# Nanobody design against a SnoaL-like domain-containing protein

A helical glutamate stands out at this site on a SnoaL-like domain-containing protein from Bacteroidota, placing a negative charge beside a nonpolar patch of methionine and phenylalanine. The binder is a 113-residue nanobody. All structures and binding outcomes here are computed predictions, not measurements.

Target sequence: MASLYSNPAEFKDPAFGLEAVPQTREEIAAKYQEMGEMFPDIKDEVVNVYPSGANHVVVEFVSSGSAPDGTKWSLPICTIFTVENGLITKDYTYYNNTPEE

Starting nanobody: DVQLQASGGGSVQAGGSLRLSCVASQNLNSGALMGWYRQVPGSQRERVALIYNDASLLAGSVEGRFTISRDNAKNSIYLQMNNLKPEDSAVYYCRARAYREYWGQGTQVTVSS

Co-folded model of the target and the binder:
Amino acid sequence: MASLYSNPAEFKDPAFGLEAVPQTREEIAAKYQEMGEMFPDIKDEVVNVYPSGANHVVVEFVSSGSAPDGTKWSLPICTIFTVENGLITKDYTYYNNTPEE
Amino acid sequence: DVQLQASGGGSVQAGGSLRLSCVASQNLNSGALMGWYRQVPGSQRERVALIYNDASLLAGSVEGRFTISRDNAKNSIYLQMNNLKPEDSAVYYCRARAYREYWGQGTQVTVSS
Repeated sequence: MASLYSNPAEFKDPAFGLEAVPQTREEIAAKYQEMGEMFPDIKDEVVNVYPSGANHVVVEFVSSGSAPDGTKWSLPICTIFTVENGLITKDYTYYNNTPEE
Repeated sequence: DVQLQASGGGSVQAGGSLRLSCVASQNLNSGALMGWYRQVPGSQRERVALIYNDASLLAGSVEGRFTISRDNAKNSIYLQMNNLKPEDSAVYYCRARAYREYWGQGTQVTVSS
């Protein structure tokens, strides 16, 4: 997963605020590993892929898994990738970040 | 940038209870992965509890005795520790993973038999 990215690459994620932040390959791998520890069955299923121009791809996917108490969850996600020289240089992700009551 | 302040440690007899608090200096949003780790001298830091949104995960050694919770309005997480044992004695650190990893300074928990 991390090897698909330039080092560093720019990320946007609603959970971390409004700004794009640089992430190294090591930081990307660590985040992925921690999510796998909390949700061992986490998976992403691609729904649609929309190429845009020479170096952008918009991907719709559904992320899903089980909470430690067995509750199933799923989250539709849209990510805009910027691809340069065969590597992802930007990963801008958008989803509903509103906590349930 | 983000500072975590842990408190609530102290000395207690075996079987007793303590409640640790960790306050973040900024709102980390509900999407931050937060938790508690503990360390005794000469050992690696060990994960005790994680919380992400409404999901929580406890280490097997503390499951049923400890509870982790979060209060987003106060930018805080808590670790309620019940039925404490001498082997729970350690420095307890709170941790947050937002876009970067942040650690608190730790709070000492000492359980006497």

Numbering runs sequentially along each chain, without an antibody scheme. The glutamate is target Glu34, which in the starting model forms a salt bridge with binder Arg95, touches binder Leu33 and lies near the like charge of binder Glu101. The nanobody's CDR2 covers target Met35, Met38, Phe39 and Pro68, its CDR3 reaches target Phe16, Val21 and Gln23, and its framework Arg47 pairs with target Glu37.

Every replacement is in the binder. Each design is built on, and compared with, the best so far, called the parent sequence.

## Ser30→Leu, Met34→Phe and Arg97→Thr

In CDR1, Ser30 grazes target Asn97 and Met34 has no lasting target contact. Arg97 in CDR3 brushes target Phe16, Gln23, Glu27, Lys31 and Glu34. For this variant, the predicted affinity declines.

No reliable pose emerges, so contacts cannot explain the loss, and no single replacement can be blamed. The parent sequence stands.

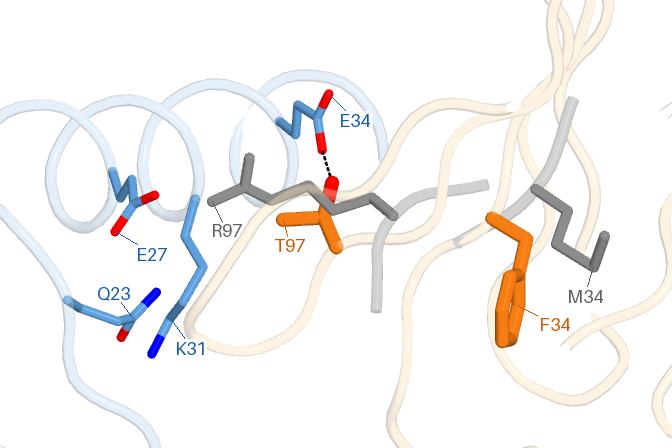
Arg97→Thr and Met34→Phe, with old side chains in gray, new ones in orange, and target Gln23, Glu27, Lys31 and Glu34 in blue. These views use one predicted model apiece and draw its polar contacts as dashes; the text goes by what most predictions agree on, which may be fewer bonds.

## Leu50→Ile, Tyr52→Val and Ser56→Trp

Within CDR2, Leu50 rests on target Met38, Tyr52 lies against target Met35 and Phe39, and Ser56 skims target Pro68. Here the three replacements lower predicted binding.

The model cannot place this design with confidence, and it is dropped. Beta-branched side chains may cover the nonpolar patch poorly, or tryptophan may crowd its edge, but the effects are not separated.

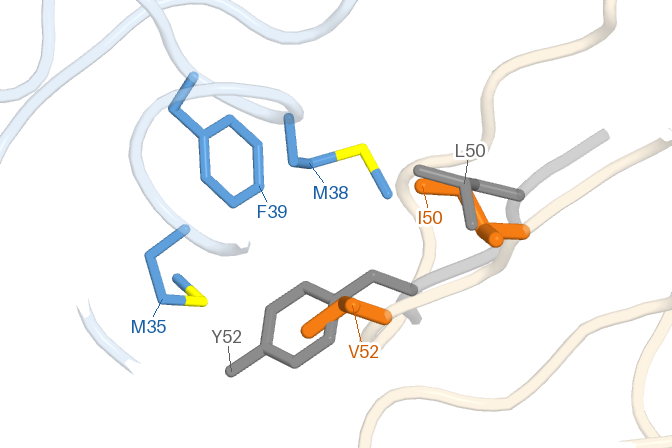
Tyr52→Val and Leu50→Ile with target Met35, Met38 and Phe39.

## Arg95→Tyr

Arg95 in CDR3 forms a salt bridge with target Glu34. With tyrosine in its place, modelled binding holds.

The tyrosine hydrogen-bonds to target Glu34 and rests against it, and binder Arg97 also settles onto the glutamate. These contacts may offset the lost charge pair. Without a clear gain, the parent sequence keeps Arg95.

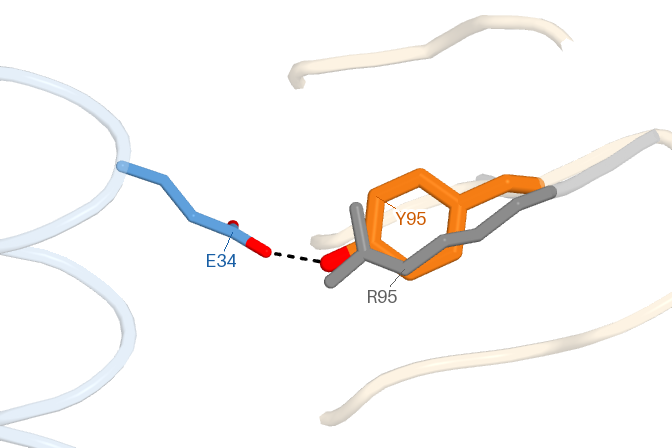
Arg95→Tyr beside target Glu34.

## Asn29→Asp, Tyr52→Trp and Leu57→Ser

Asn29 in CDR1 lightly touches the target loop from Pro14 to Gly17. In CDR2, Tyr52 meets target Met35 and Phe39, and Leu57 meets target Met38 and Pro68. When introduced together, these replacements impair predicted binding to the target.

The pose is uncertain and the design is set aside. Serine offers less nonpolar surface, tryptophan needs more room and aspartate adds a charge, and any of these could contribute.

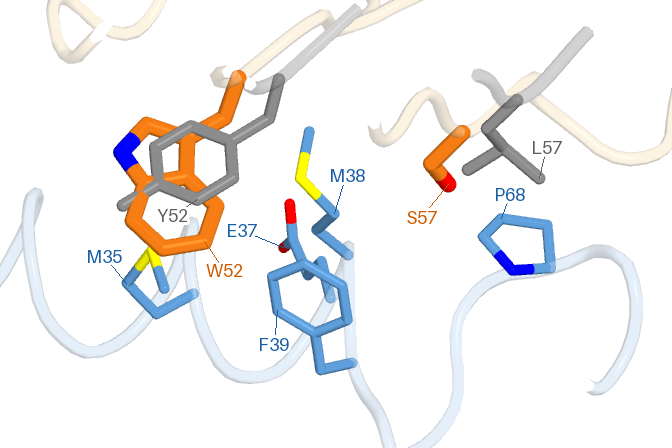
Tyr52→Trp and Leu57→Ser with target Met35, Glu37, Met38, Phe39 and Pro68.

## Leu33→Phe

Leu33 in CDR1 sits against target Glu34. The consequence of replacing it with phenylalanine is stronger predicted binding.

The ring keeps that contact and extends to target Met35 and Met38, while binder Ala55 also reaches Met38. Flexible methionine side chains fit well against aromatic faces, so fuller coverage of the helix is the likely benefit. Phe33 enters the parent sequence.

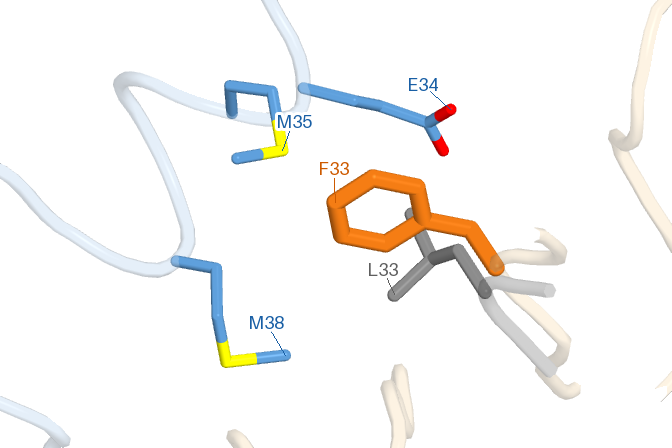
Leu33→Phe with target Glu34, Met35 and Met38.

## Leu57→Pro

Leu57 in CDR2 spans target Met38 and Pro68. For the proline variant, the computed affinity declines sharply.

No dependable pose is found. Proline restricts the backbone and removes its amide hydrogen, so it may distort this part of CDR2 as well as shorten its reach. Leucine stays.

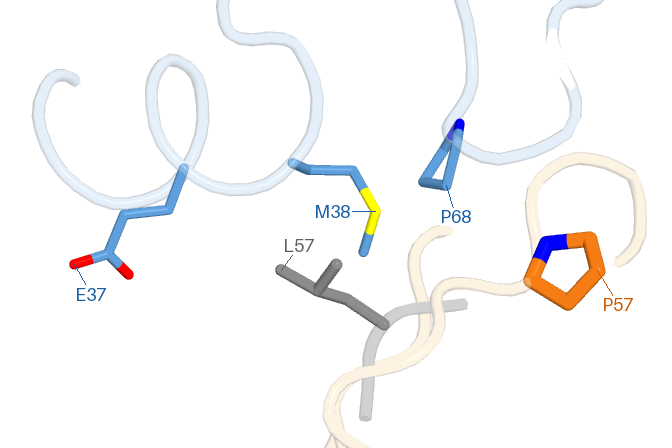
Leu57→Pro, laid onto the earlier design's pose, with target Glu37, Met38 and Pro68.

## Ala98→Gly

In the current parent sequence, Ala98 of CDR3 only grazes target Phe16. Here glycine keeps predicted binding steady.

Glycine makes similarly faint contact, suggesting that the alanine methyl group contributes little in this setting. The replacement is not carried forward.

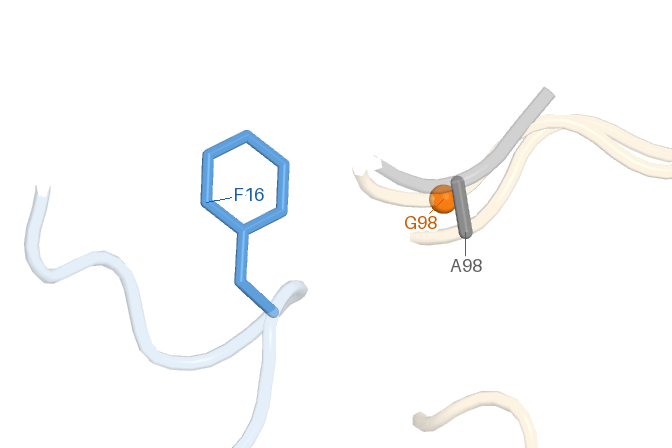
Ala98→Gly beside target Phe16.

## Asn29→Gly, Arg97→Leu and Arg100→His

Asn29 in CDR1 now has no persistent target contact. In CDR3, Arg97 forms a salt bridge with target Glu34, and Arg100 just reaches target Glu27. With all three replaced, modelled binding improves.

Leu97 lies along target Ala30, Lys31 and Glu34, His100 hydrogen-bonds to target Glu27, and Gly29 brushes target Ala15 and Phe16. Elsewhere, binder Ser30 gains a main-chain hydrogen bond with target Ala15, binder Arg47 a salt bridge with target Glu34, and binder Tyr52 contact with target Met38.

Leucine plausibly suits the nonpolar stems of the charged helix residues, while Arg47 takes over the charge pairing. This design alone cannot divide the credit, and all three replacements join the parent sequence.

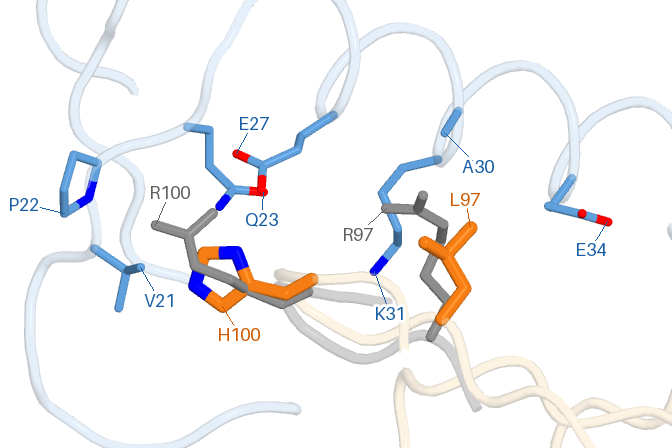
Arg97→Leu and Arg100→His with target Val21, Pro22, Gln23, Glu27, Ala30, Lys31 and Glu34.

## Ala55→Pro

Ala55 in CDR2 nestles against target Met38 and Phe39. When introduced here, proline impairs predicted binding.

It keeps those contacts and adds target Pro68, and binder Gly31 gains a main-chain hydrogen bond with target Ala15. The contacts therefore do not explain the decline, though backbone strain is a possibility. Alanine is retained.

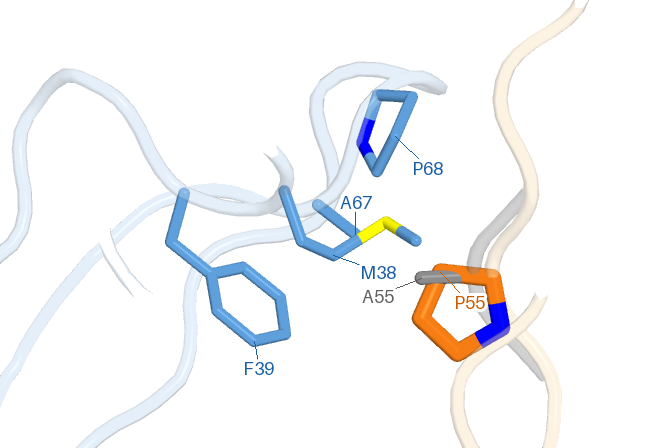
Ala55→Pro with target Met38, Phe39, Ala67 and Pro68.

## Leu57→Met

Binder Leu57 touches target Met38 and Pro68. The predicted consequence of a methionine here is preserved binding.

Met57 holds target Met38 but not Pro68, and binder Tyr52 loses its own contact with Met38. A flexible nonpolar chain seems an adequate substitute, and the Pro68 contact appears dispensable. The parent sequence is unchanged.

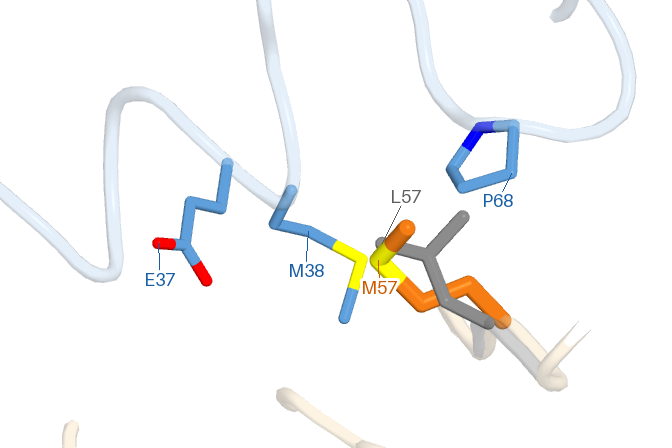
Leu57→Met with target Glu37, Met38 and Pro68.

## Leu57→Phe

The same leucine, lying against target Met38 and Pro68, now gives way to an aromatic residue. For the phenylalanine variant, the predicted affinity declines steeply.

The ring scarcely reaches target Met38, although binder Ala55 picks up target Pro68. Since methionine is tolerated, this position probably needs a chain that can shape itself to Met38, which a rigid ring may be unable to do. Leucine again stays.

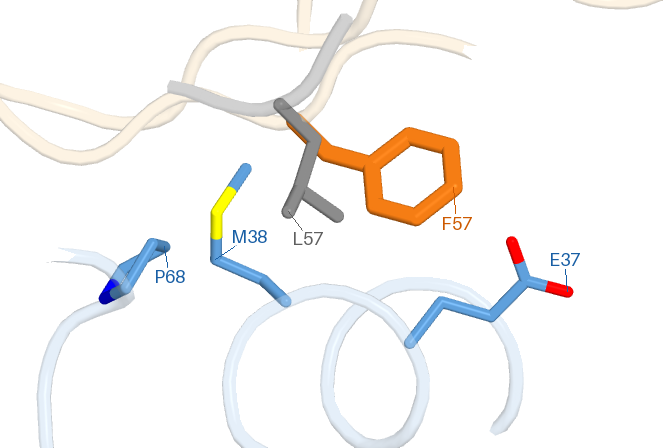
Leu57→Phe with target Glu37, Met38 and Pro68.

## His100→Arg

His100 in CDR3 hydrogen-bonds to target Glu27. Here restoring the original arginine lowers computed binding.

Arginine only skims target Pro22 and Glu27. Binder Ser30 loses its backbone pairing with target Ala15 and its hydrogen bond to target Asn97, while binder Ala98 trades contact with target Phe16 for a backbone hydrogen bond to target Lys31.

This reversal isolates His100 as a contributor in the parent sequence, where it remains. Its compact ring may position a hydrogen-bond donor better than the long arginine does, despite the latter's favorable charge.

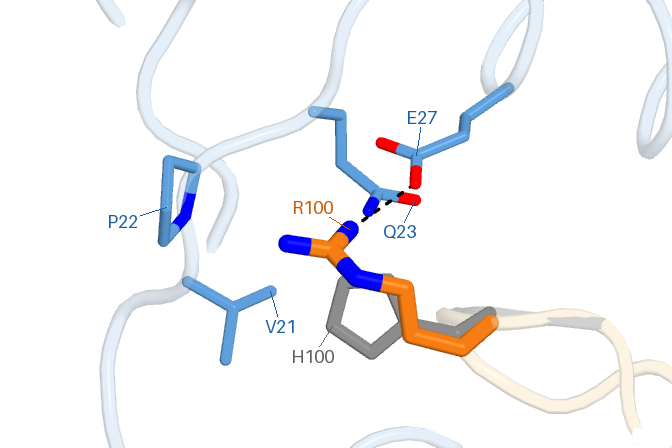
His100→Arg with target Val21, Pro22, Gln23 and Glu27.

## Ala98→Val

Binder Ala98 now rests against target Phe16. With valine at this position, modelled binding worsens.

Valine also meets Phe16, so the contacts offer no clear cause. Given the earlier tolerance of glycine, its branched bulk may be awkward for the loop. The parent sequence keeps alanine.

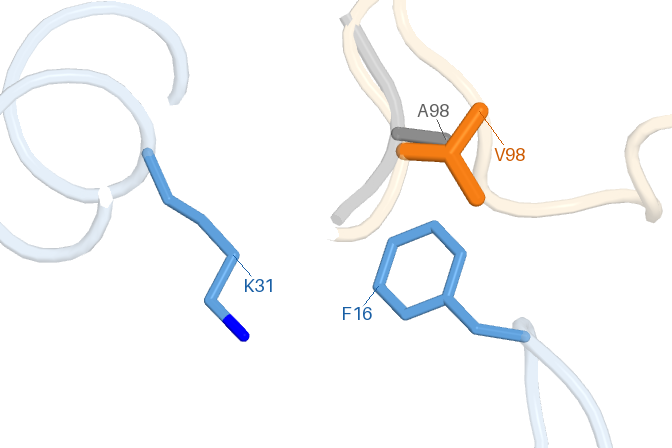
Ala98→Val with target Phe16 and Lys31.

## Asn53→Arg

Asn53 in CDR2 makes no sustained contact with the target. When introduced into this binder, arginine improves predicted binding.

Arg53 hydrogen-bonds to Asn97 in a target loop. The longer side chain probably crosses a gap that asparagine cannot, adding a polar contact without giving one up. It is carried forward.

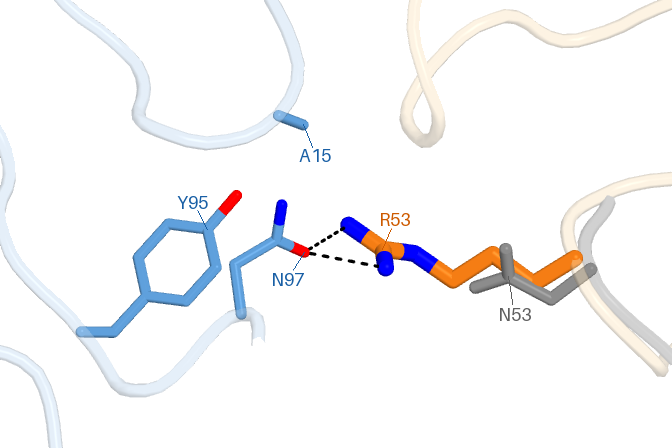
Asn53→Arg with target Ala15, Tyr95 and Asn97.

## Phe33→Asn

In this parent sequence, Phe33 of CDR1 covers target Glu34 and Met35. The consequence of asparagine here is greatly weakened binding in the model.

Asn33 hydrogen-bonds to target Lys31 and Glu34, but the ring's packing disappears, as does the salt bridge from binder Arg47 to Glu34. Hydrogen bonds to groups that water already solvates well are probably poor compensation for buried nonpolar surface. Phe33 is kept.

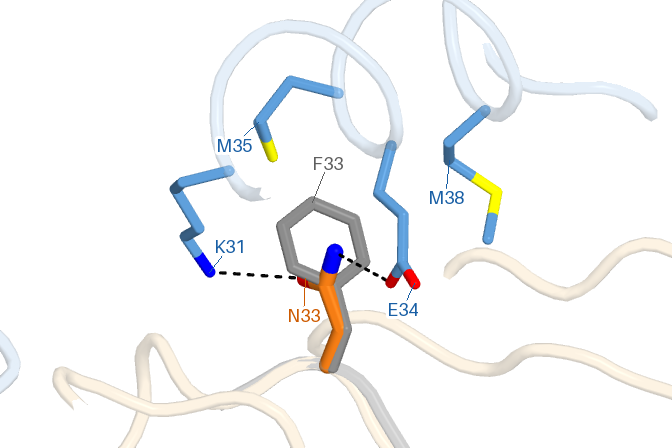
Phe33→Asn with target Lys31, Glu34, Met35 and Met38.

## Gly29→Asn, Gly31→Ala and Tyr99→Ile

In CDR1, Gly29 brushes target Ala15 and Phe16, and the Gly31 backbone hydrogen-bonds to target Lys31. Tyr99 in CDR3 lies against target Phe16, Val21 and Gln23, bonding to the target Asp13 backbone and, through its own backbone, to Gln23. For this variant, the expected affinity declines.

Asn29 bonds to the backbone of target Ala15, and Ala31 touches that residue. Ile99 keeps target Phe16, Val21 and the Gln23 hydrogen bond, but loses the Asp13 bond and Gln23 packing. The backbones of binder Ile99 and Ala98 now bond to target Lys31. Binder Ser30 loses its backbone pairing with target Ala15 and its bond to target Asn97, and Ala98 loses its packing against target Phe16.

Either the missing tyrosine or a rearranged CDR1 could be responsible. None of the replacements is adopted.

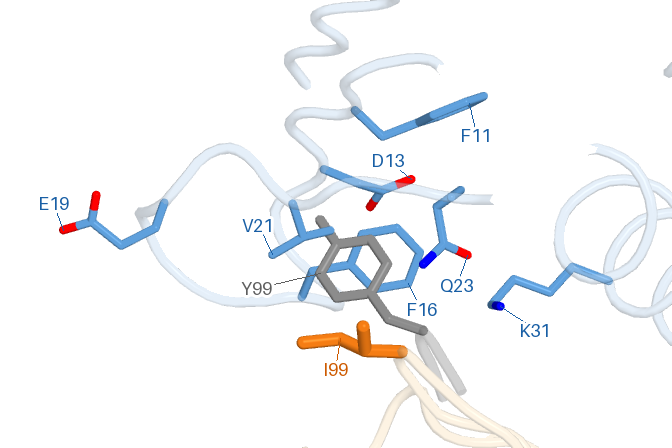
Tyr99→Ile with target Phe11, Asp13, Phe16, Glu19, Val21, Gln23 and Lys31.

## Ala98→Lys

Ala98 in CDR3 sits against target Phe16. Here lysine lowers predicted binding by a large margin.

Lys98 still meets Phe16, and binder Arg53 gains a hydrogen bond to target Tyr95. However, binder Gly31 and Leu97 lose their contacts with target Lys31, and binder Tyr99 loses its bond to target Asp13. Bulk may again be a problem, perhaps compounded by repulsion from target Lys31. Alanine stays.

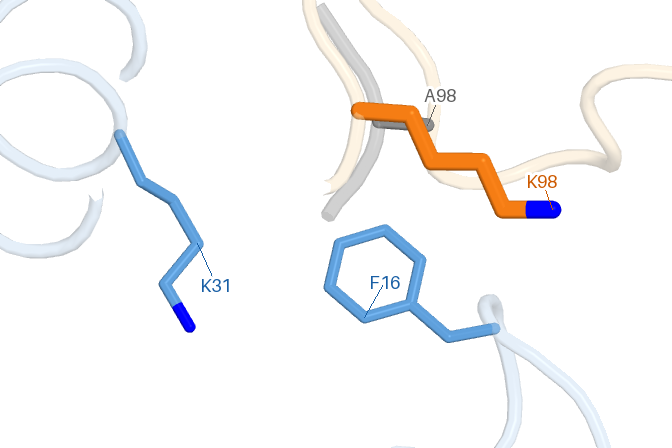
Ala98→Lys with target Phe16 and Lys31.

## Asn29→Gly, Leu33→Phe, Asn53→Arg, Arg97→Leu and Arg100→His together

The best design overall carries these five replacements. It is predicted to bind far better than the starting nanobody, and its interface is modelled with confidence.

Final sequence: DVQLQASGGGSVQAGGSLRLSCVASQNLGSGAFMGWYRQVPGSQRERVALIYRDASLLAGSVEGRFTISRDNAKNSIYLQMNNLKPEDSAVYYCRALAYHEYWGQGTQVTVSS

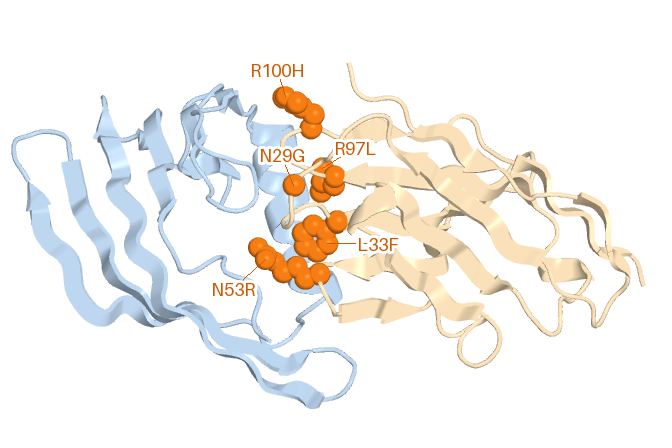
The whole final complex, with the target in pale blue, the binder in pale orange and side chains that differ from the start as orange spheres.

The predictions favor nonpolar coverage of the target helix. An aromatic ring at binder position 33 covers target Glu34 and Met35, while binder Leu50, Tyr52, Ala55 and a leucine or methionine at 57 gather around target Met38. Binder Leu97 extends this surface, although its contribution is never isolated. Binder Arg47 and Arg95 answer the helix's negative charge, with tyrosine tolerated at 95.

Around that core, they favor polar groups with suitable reach: histidine at 100 for target Glu27 and arginine at 53 for target Asn97. Near target Ala15 and Phe16, the best model keeps binder Ser30, Gly31 and Tyr99, with a small residue at 98.

They disfavor proline at 55 or 57, phenylalanine at 57, asparagine at 33, arginine at 100, and valine or lysine at 98. Above all, the predictions favor adding polar contacts where the existing nonpolar fit stays intact.